Designing a minibinder for a VOC family protein

The target is a VOC family protein from Actinomycetota, possibly a single domain of it. Every verdict on binding here comes from a computed assessment of a computed structure, with nothing measured.

Target sequence: MKISRRVVVFDASDIEAESSFWAGLLGGTVHRDDEWHSIVVDGEWVMGVQLAPNHVAPDWPTGPQQQQVHIDLHVDDLAAAGRRATELGGRQLQAPRRPADNPDGDEMYAVYASPAGHPFCFGVH

Starting design, 87 residues: GVEGLADELRDAGYDVSAEVSVSKRGNVLVFLKVYLGDYTPEEIRDAVLEIAERLAAENPEYEPEPSLEMKELKDRVLILVTYYPKR

The predicted pose of the binder on its target:
């Protein structure tokens, strides 16, 4: 089997808000259809946002559902990344902290939600 | 130039609209929306690729093999054709 491409797809009821968020965060562009937005970064189709009219935002970390899968973005400045995510319509879910399994290391991470509520992380090391 | 891909498809009878952009590296991105009508997605993909490769051959500042990515919707396809400048 040959995999020619990997595209991360998010469901949202407001696909404009979600696609504008990810494109703004990644420095990409949005190509729009009424039911689907494609996000292109440096000539590569890296993400999609699929219209889901009945989408229910994840209720993490306070809800009963465990986090399933998320994107982990490695950045050089957690505070700047967090400010940018918030400017674009994201919301902080968890302030920067060290991982519990390596509290003495240099790694730090923070958790944000996209406009559609999808949790993701910023990390530094 | 290669930006004329949508016009060539329209002249060939496809119901198409397009957005064209150029990346920071000089890649030309042609984002097509093509309504199926009586065609299958495969027929549209093959036609797009054939015309896109011919346009690349006619414009030798680009690599001869453009890339093509496709998303199928119920009554249309979304296609991104990317032309890469020769280094």
């Amino acid at each position: 089997m040959k995999i020619s491409r990997r595209v991360v797809v998010f469901d949202a009821s407001d696909i404009e808000a979600e696609s504008s968020f990810w494109a703004g965060l990644l420095g990409g562009t949005v190509h729009r259809d009424d039911e689907w937005h494609s996000i292109v970064v440096d000539g590569e189709w890296v993400m999609g946002v699929q219209l889901a009219p009945n989408h229910v935002a994840p209720d993490w970390p306070t809800g009963p559902q465990q986090q399933q899968v998320h994107i982990d973005l490695h950045v050089d400045d957690l505070a700047a990344a967090g400010r940018r995510a918030t400017e674009l319509g994201g919301r902080q879910l968890q302030a920067p902290r060290r991982p519990a399994d390596n509290p003495d290391g240099d790694e730090m991470y923070a958790v944000y939600a996209s406009p559609a509520g999808h949790p993701f992380c910023f990390g530094v090391h | 130039g290669v930006e004329g891909l949508a016009d060539e498809l329209r002249d060939a009878g496809y119901d198409v609209s397009a957005e064209v952009s150029v990346s920071k590296r000089g890649n030309v991105l042609v984002f097509l929306k093509v309504y199926l009508g009586d065609y299958t997605p495969e027929e549209i993909r093959d036609a797009v690729l054939e015309i896109a490769e011919r346009l690349a051959a006619e414009n030798p500042e680009y690599e001869p093999e453009p890339s093509l990515e496709m998303k199928e919707l119920k009554d249309r396809v979304l296609i991104l054709v990317t032309y890469y400048p020769k280094r």

The binder lays four strands against the target. Binder L29 rests on target V40 and G43, F31 on target H31 and S38, K71 on target W36, L78 on target D33 and W36, and L80 on target W45. Salt bridges join binder E69 to target R5, K33 to target D33, and R76 to target D33 and E35. Binder E19 hydrogen-bonds to target H31.

All replacements are in the binder. Each variant is made from and compared with the template, the best design so far.

1. What do E69K and K71M do together on strand 3? Prediction: They are expected to hurt. E69 paired with target R5 and K71 lay on target W36, but the variant has no reliable placement. Lysine at 69 may repel R5, though the two effects cannot be separated.

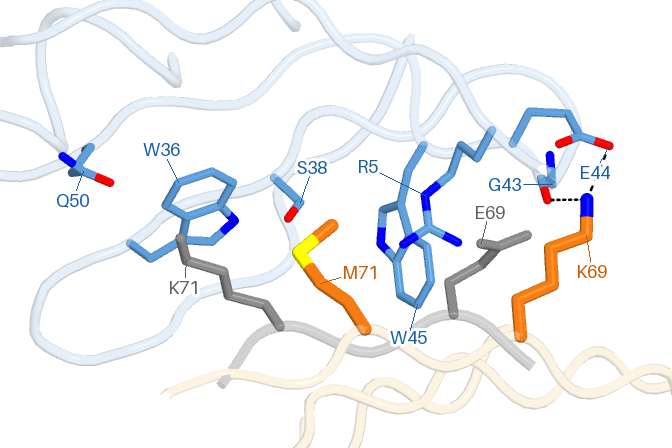
E69K and K71M near target R5, W36 and W45, with old side chains gray, new ones orange and target residues blue. Throughout, dashed lines are the polar contacts of just the one model drawn; the text follows the consensus of the predictions, so the two can differ.

2. How does L73R on strand 3 fare? Prediction: It ranks lower. Leucine only grazed target D33, and the arginine variant cannot be placed with confidence. A positive charge might seem suited to that acid, so the contacts leave this unexplained.

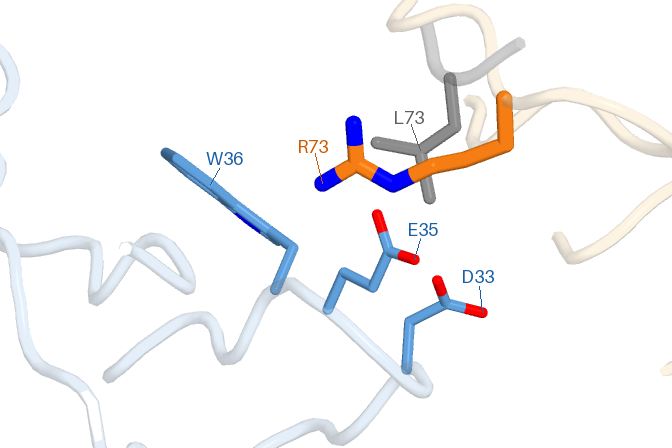
L73R beside target D33, E35 and W36.

3. What follows from E19Q on strand 1 with R76M on strand 4? Prediction: A weaker binder is expected, its position uncertain. E19 hydrogen-bonded to target H31, and R76 paired with target D33 and E35. Both replacements remove a charge, and either loss could matter.

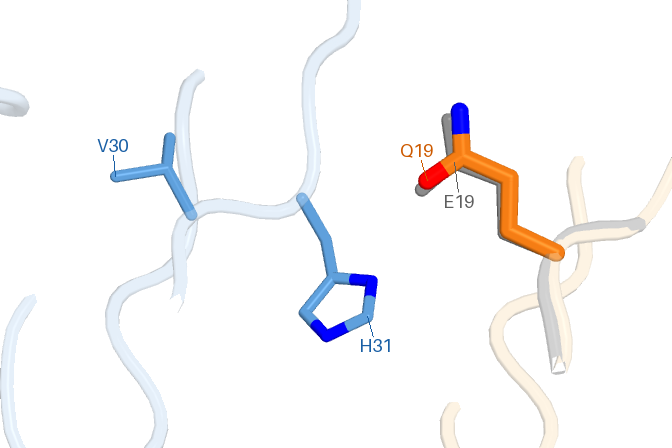
E19Q near target V30 and H31, overlaid on the template's pose.

4. How do K24R in a loop, F31R on strand 2 and L80F on strand 4 compare with the template? Prediction: The variant comes out behind, with no dependable docking. K24 only brushed target D42, whereas F31 lay on target H31 and S38, and L80 on target W45. Added charge or bulk may disturb that packing.

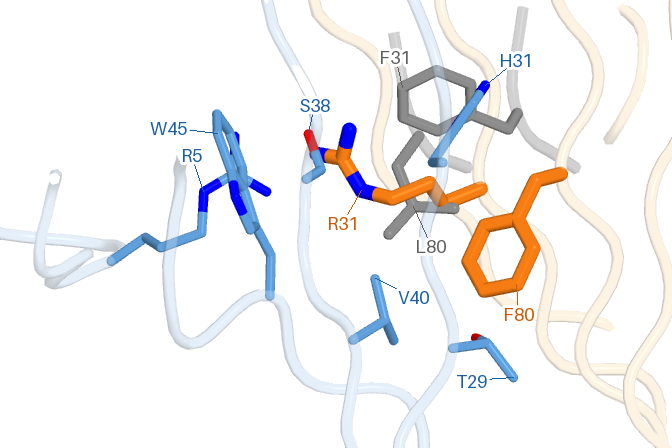
F31R and L80F among target H31, S38, V40 and W45.

5. What does L29H do on strand 2? Prediction: It is expected to hurt. Leucine sat against target V40 and G43, and histidine leaves the binding mode unresolved. Its rigid, polar ring may fit this spot poorly.

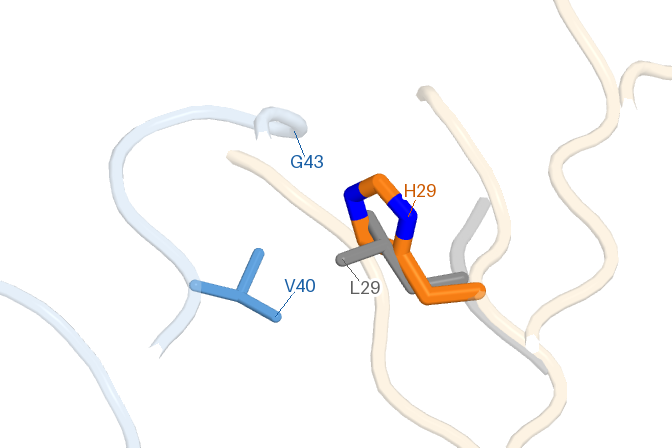
L29H next to target V40 and G43.

6. What about Y84K, in a loop? Prediction: The ranking is essentially unchanged. Neither side chain keeps a lasting contact with the target, which probably explains the tolerance. The template retains Y84.

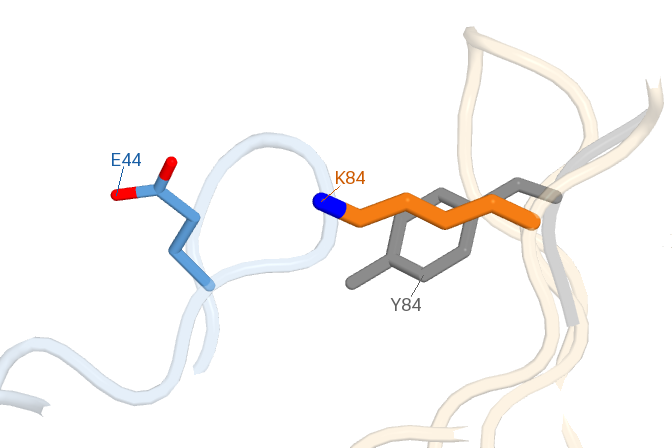
Y84K with target E44.

7. Where does K33N on strand 2 rank? Prediction: Lower than the template. Lysine lay against target D33 and formed a salt bridge, while the variant finds no convincing fit. The shorter, neutral asparagine cannot supply that charge pair, a likely cause.

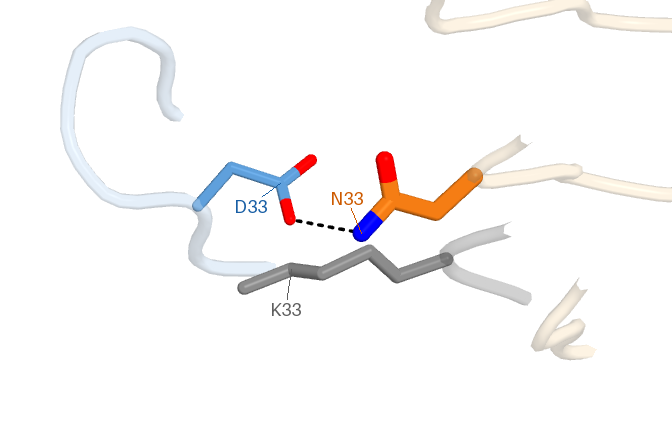
K33N opposite target D33.

8. What happens with F31L on strand 2 and R76Y on strand 4? Prediction: The pair is expected to weaken binding, and no clear arrangement emerges. It removes both the ring against target H31 and S38 and the charge facing target D33 and E35. Either could be responsible.

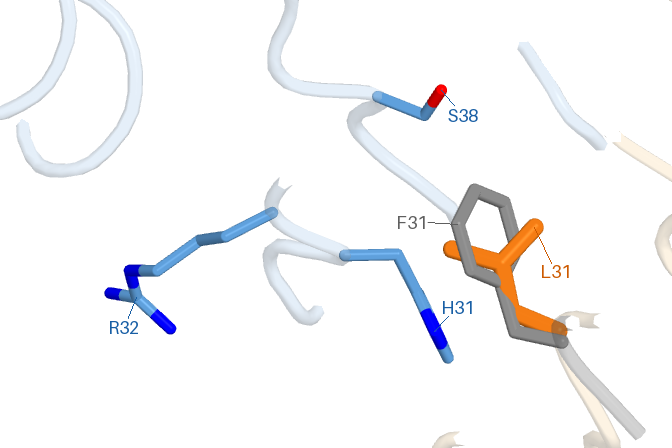
F31L near target H31, R32 and S38.

9. How do R25K in a loop, L29N on strand 2 and L73N on strand 3 fare? Prediction: The variant comes out far ahead and becomes the template. Where leucine grazed target D33, N73 hydrogen-bonds to it and to the backbone of target D34. N29 only skims target D42 and G43, giving up leucine's packing, and position 25 has no steady contact before or after. Elsewhere, binder S23, F31 and K71 gain packing on target D42, W45 and R5 respectively, while binder E69 loses its salt bridge. A small amide plausibly suits the acidic patch facing 73, but no replacement is isolated.

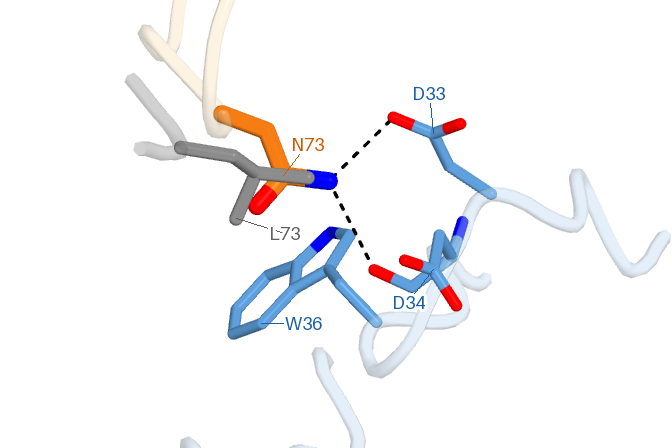
L73N beside target D33, D34 and W36.

10. What is the effect of the loop replacement K74R? Prediction: It ranks far lower. Lysine lay along target D34 and E35 and paired with both, whereas arginine keeps only the E35 salt bridge. Binder R76 picks up target D34, but binder S23 and K71 lose their packing on target D42 and R5. Despite the same charge, arginine's broader tip may shift the whole binder.

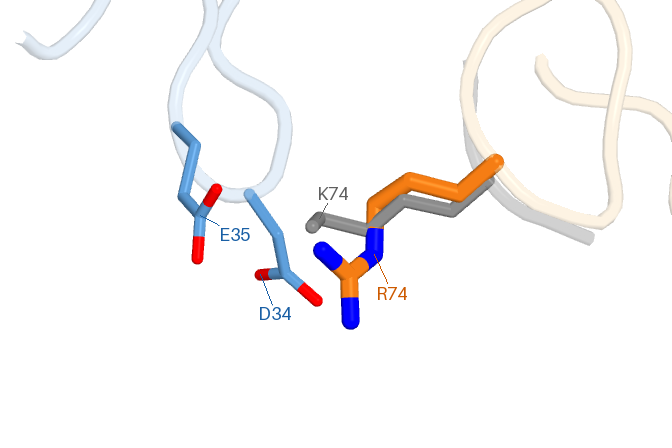
K74R with target D34 and E35.

11. What comes of E19W on strand 1 with N73H on strand 3? Prediction: A much weaker binder is expected, with no trustworthy placement. E19 hydrogen-bonded to target H31, and N73 to target D33 and the D34 backbone. Larger rings may spoil the geometry at either site.

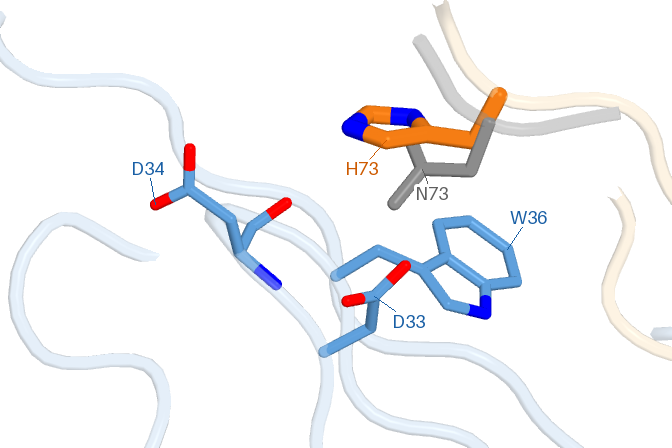
N73H near target D33, D34 and W36, overlaid on the template's pose.

12. How do N27R on strand 2 and K71M on strand 3 rank? Prediction: Higher, and both enter the template. N27 hardly reached target D42, while R27 hydrogen-bonds to its backbone. M71 keeps lysine's contacts with target R5, W36 and W45, and binder L80 gains target E44. Methionine may suit the tryptophans without placing a positive charge beside R5, though the credit cannot be divided. This also suggests that E69K was the liability in variant 1.

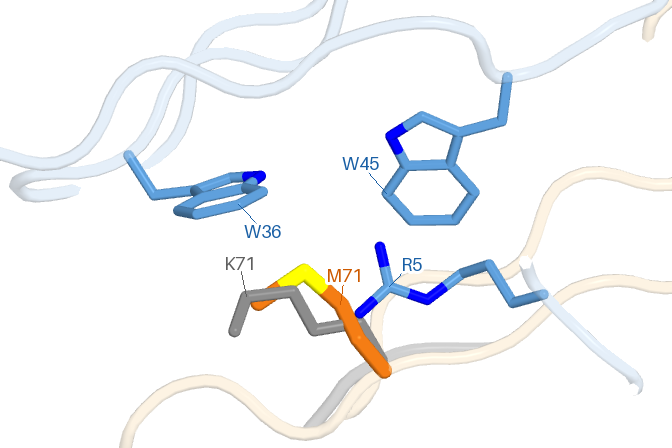
K71M among target R5, W36 and W45.

13. What do K25S in a loop and M71Q on strand 3 do? Prediction: They are expected to hurt greatly, leaving the complex poorly defined. K25 had no persistent contact, whereas M71 nestled against target R5, W36 and W45. A polar amide against those rings is the likelier cause, but K25S may contribute.

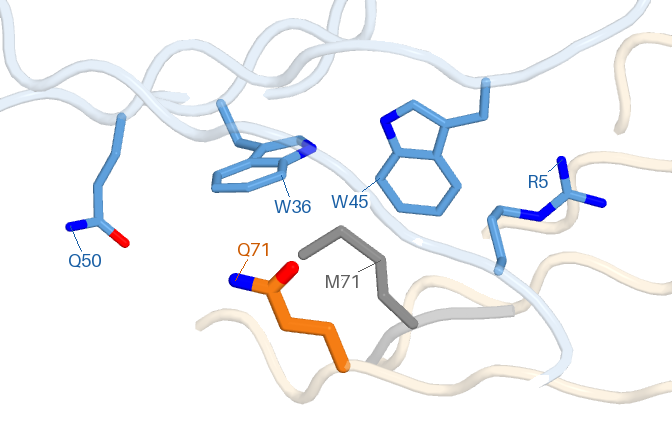
M71Q with target R5, W36, W45 and Q50.

14. How does K33A on strand 2 fare? Prediction: It falls far behind, without a reliable fit. Alanine removes the long, charged side chain that touched and paired with target D33. Together with K33N, this suggests that the interaction anchors the binder.

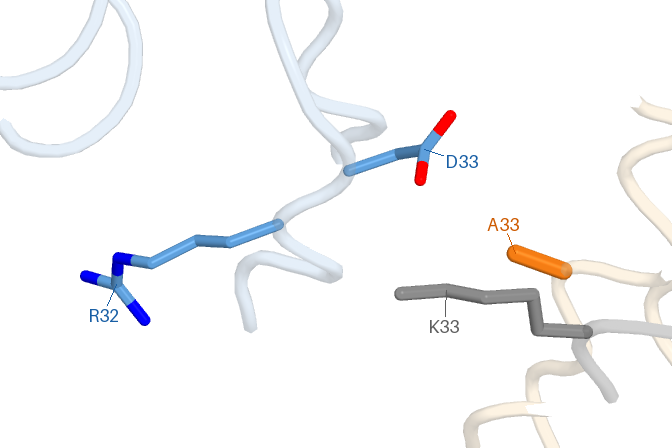
K33A near target R32 and D33.

15. What follows from R27D on strand 2 with R76Y and L78E on strand 4? Prediction: The variant ranks much lower, and its docking is uncertain. R27 bonded to the backbone of target D42, while R76 paired with target D33 and L78 rested on it. All three replacements make the binder more negative opposite acidic residues, so repulsion is plausible.

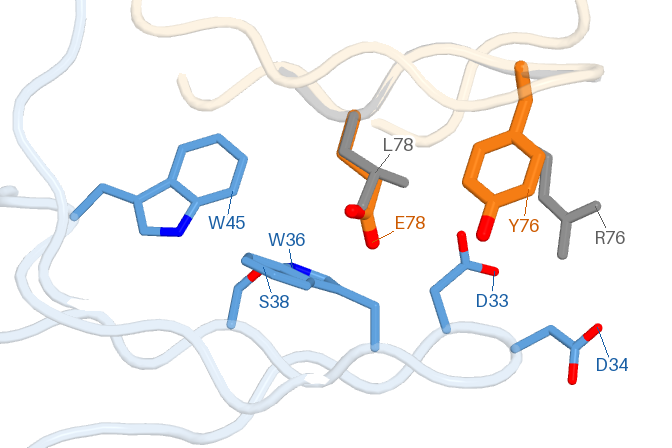
L78E and R76Y near target D33, D34 and W36, overlaid on the template's pose.

16. What happens when strand 3 takes E69R, M71K and N73M? Prediction: Binding is expected to be far weaker, with no settled orientation. E69 touched target R5 and hydrogen-bonded to the backbone of target W45, M71 covered target R5, W36 and W45, and N73 bonded to target D33 and D34. The new positive charges may repel R5, and methionine cannot reproduce asparagine's hydrogen bonds. Their individual shares are unknown.

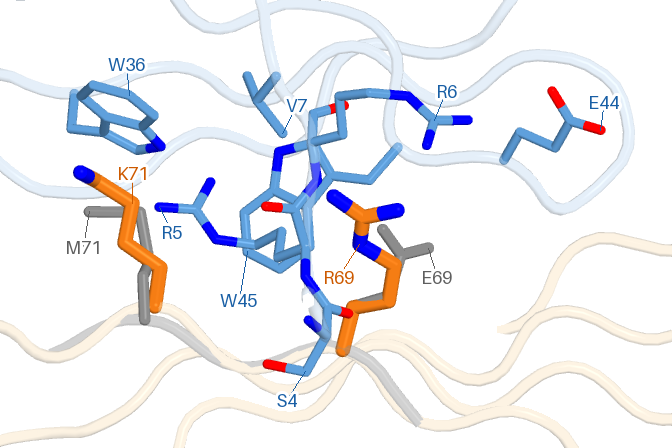
E69R and M71K near target R5, W36 and W45, overlaid on the template's pose.

17. What does N29V do on strand 2? Prediction: It is expected to help, and the template adopts it. Asparagine hydrogen-bonded to the backbone of target G43, whereas valine packs against that residue. Binder E19 also gains packing on target H31. Valine's compact shape and preference for strands may explain the gain.

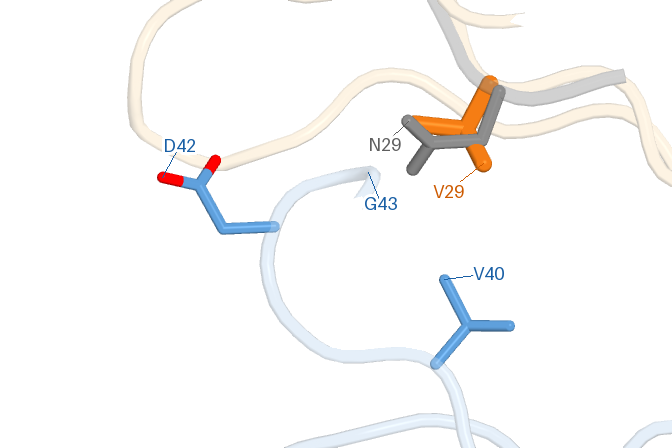
N29V beside target V40, D42 and G43.

Variant 17 is the best overall and comes out far ahead of the start in the prediction. It carries R25K, N27R, L29V, K71M and L73N, and its interface is modelled with confidence.

Final design: GVEGLADELRDAGYDVSAEVSVSKKGRVVVFLKVYLGDYTPEEIRDAVLEIAERLAAENPEYEPEPSLEMMENKDRVLILVTYYPKR

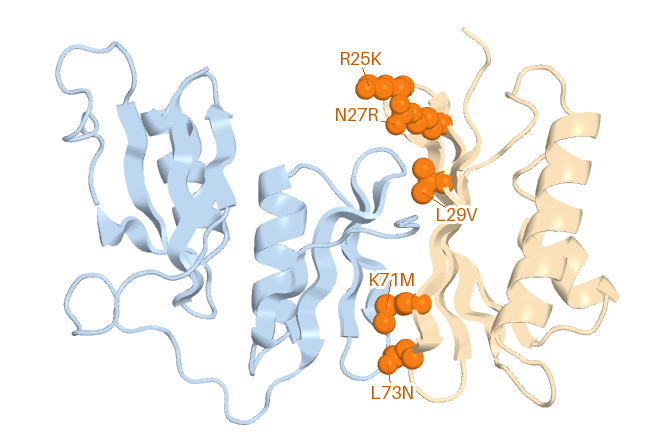
The final complex, with the target pale blue, the binder pale orange and side chains that differ from the start as orange spheres.

The predictions favor a binder with a nonpolar center: F31 against target H31, S38, V40 and W45, L80 against target V40, E44 and W45, M71 against target R5, W36 and W45, and compact V29 on target G43. Of these, only position 29 was varied alone.

Around that center, they favor positive charges and hydrogen-bond donors facing the target's acids. Binder K33, N73, K74 and R76 engage target D33 to E35, with the two lysines supported by single replacements. Binder S23, K25 and R27 meet target D42. Glutamates remain at binder 19 and 69, facing target H31 and R5.

The predictions argue against shortening binder K33, against histidine at 29, and against arginine at 73 or 74. Combined replacements suggest also avoiding acids opposite the target's acidic loops, positive charge beside target R5, and polar side chains in the nonpolar center.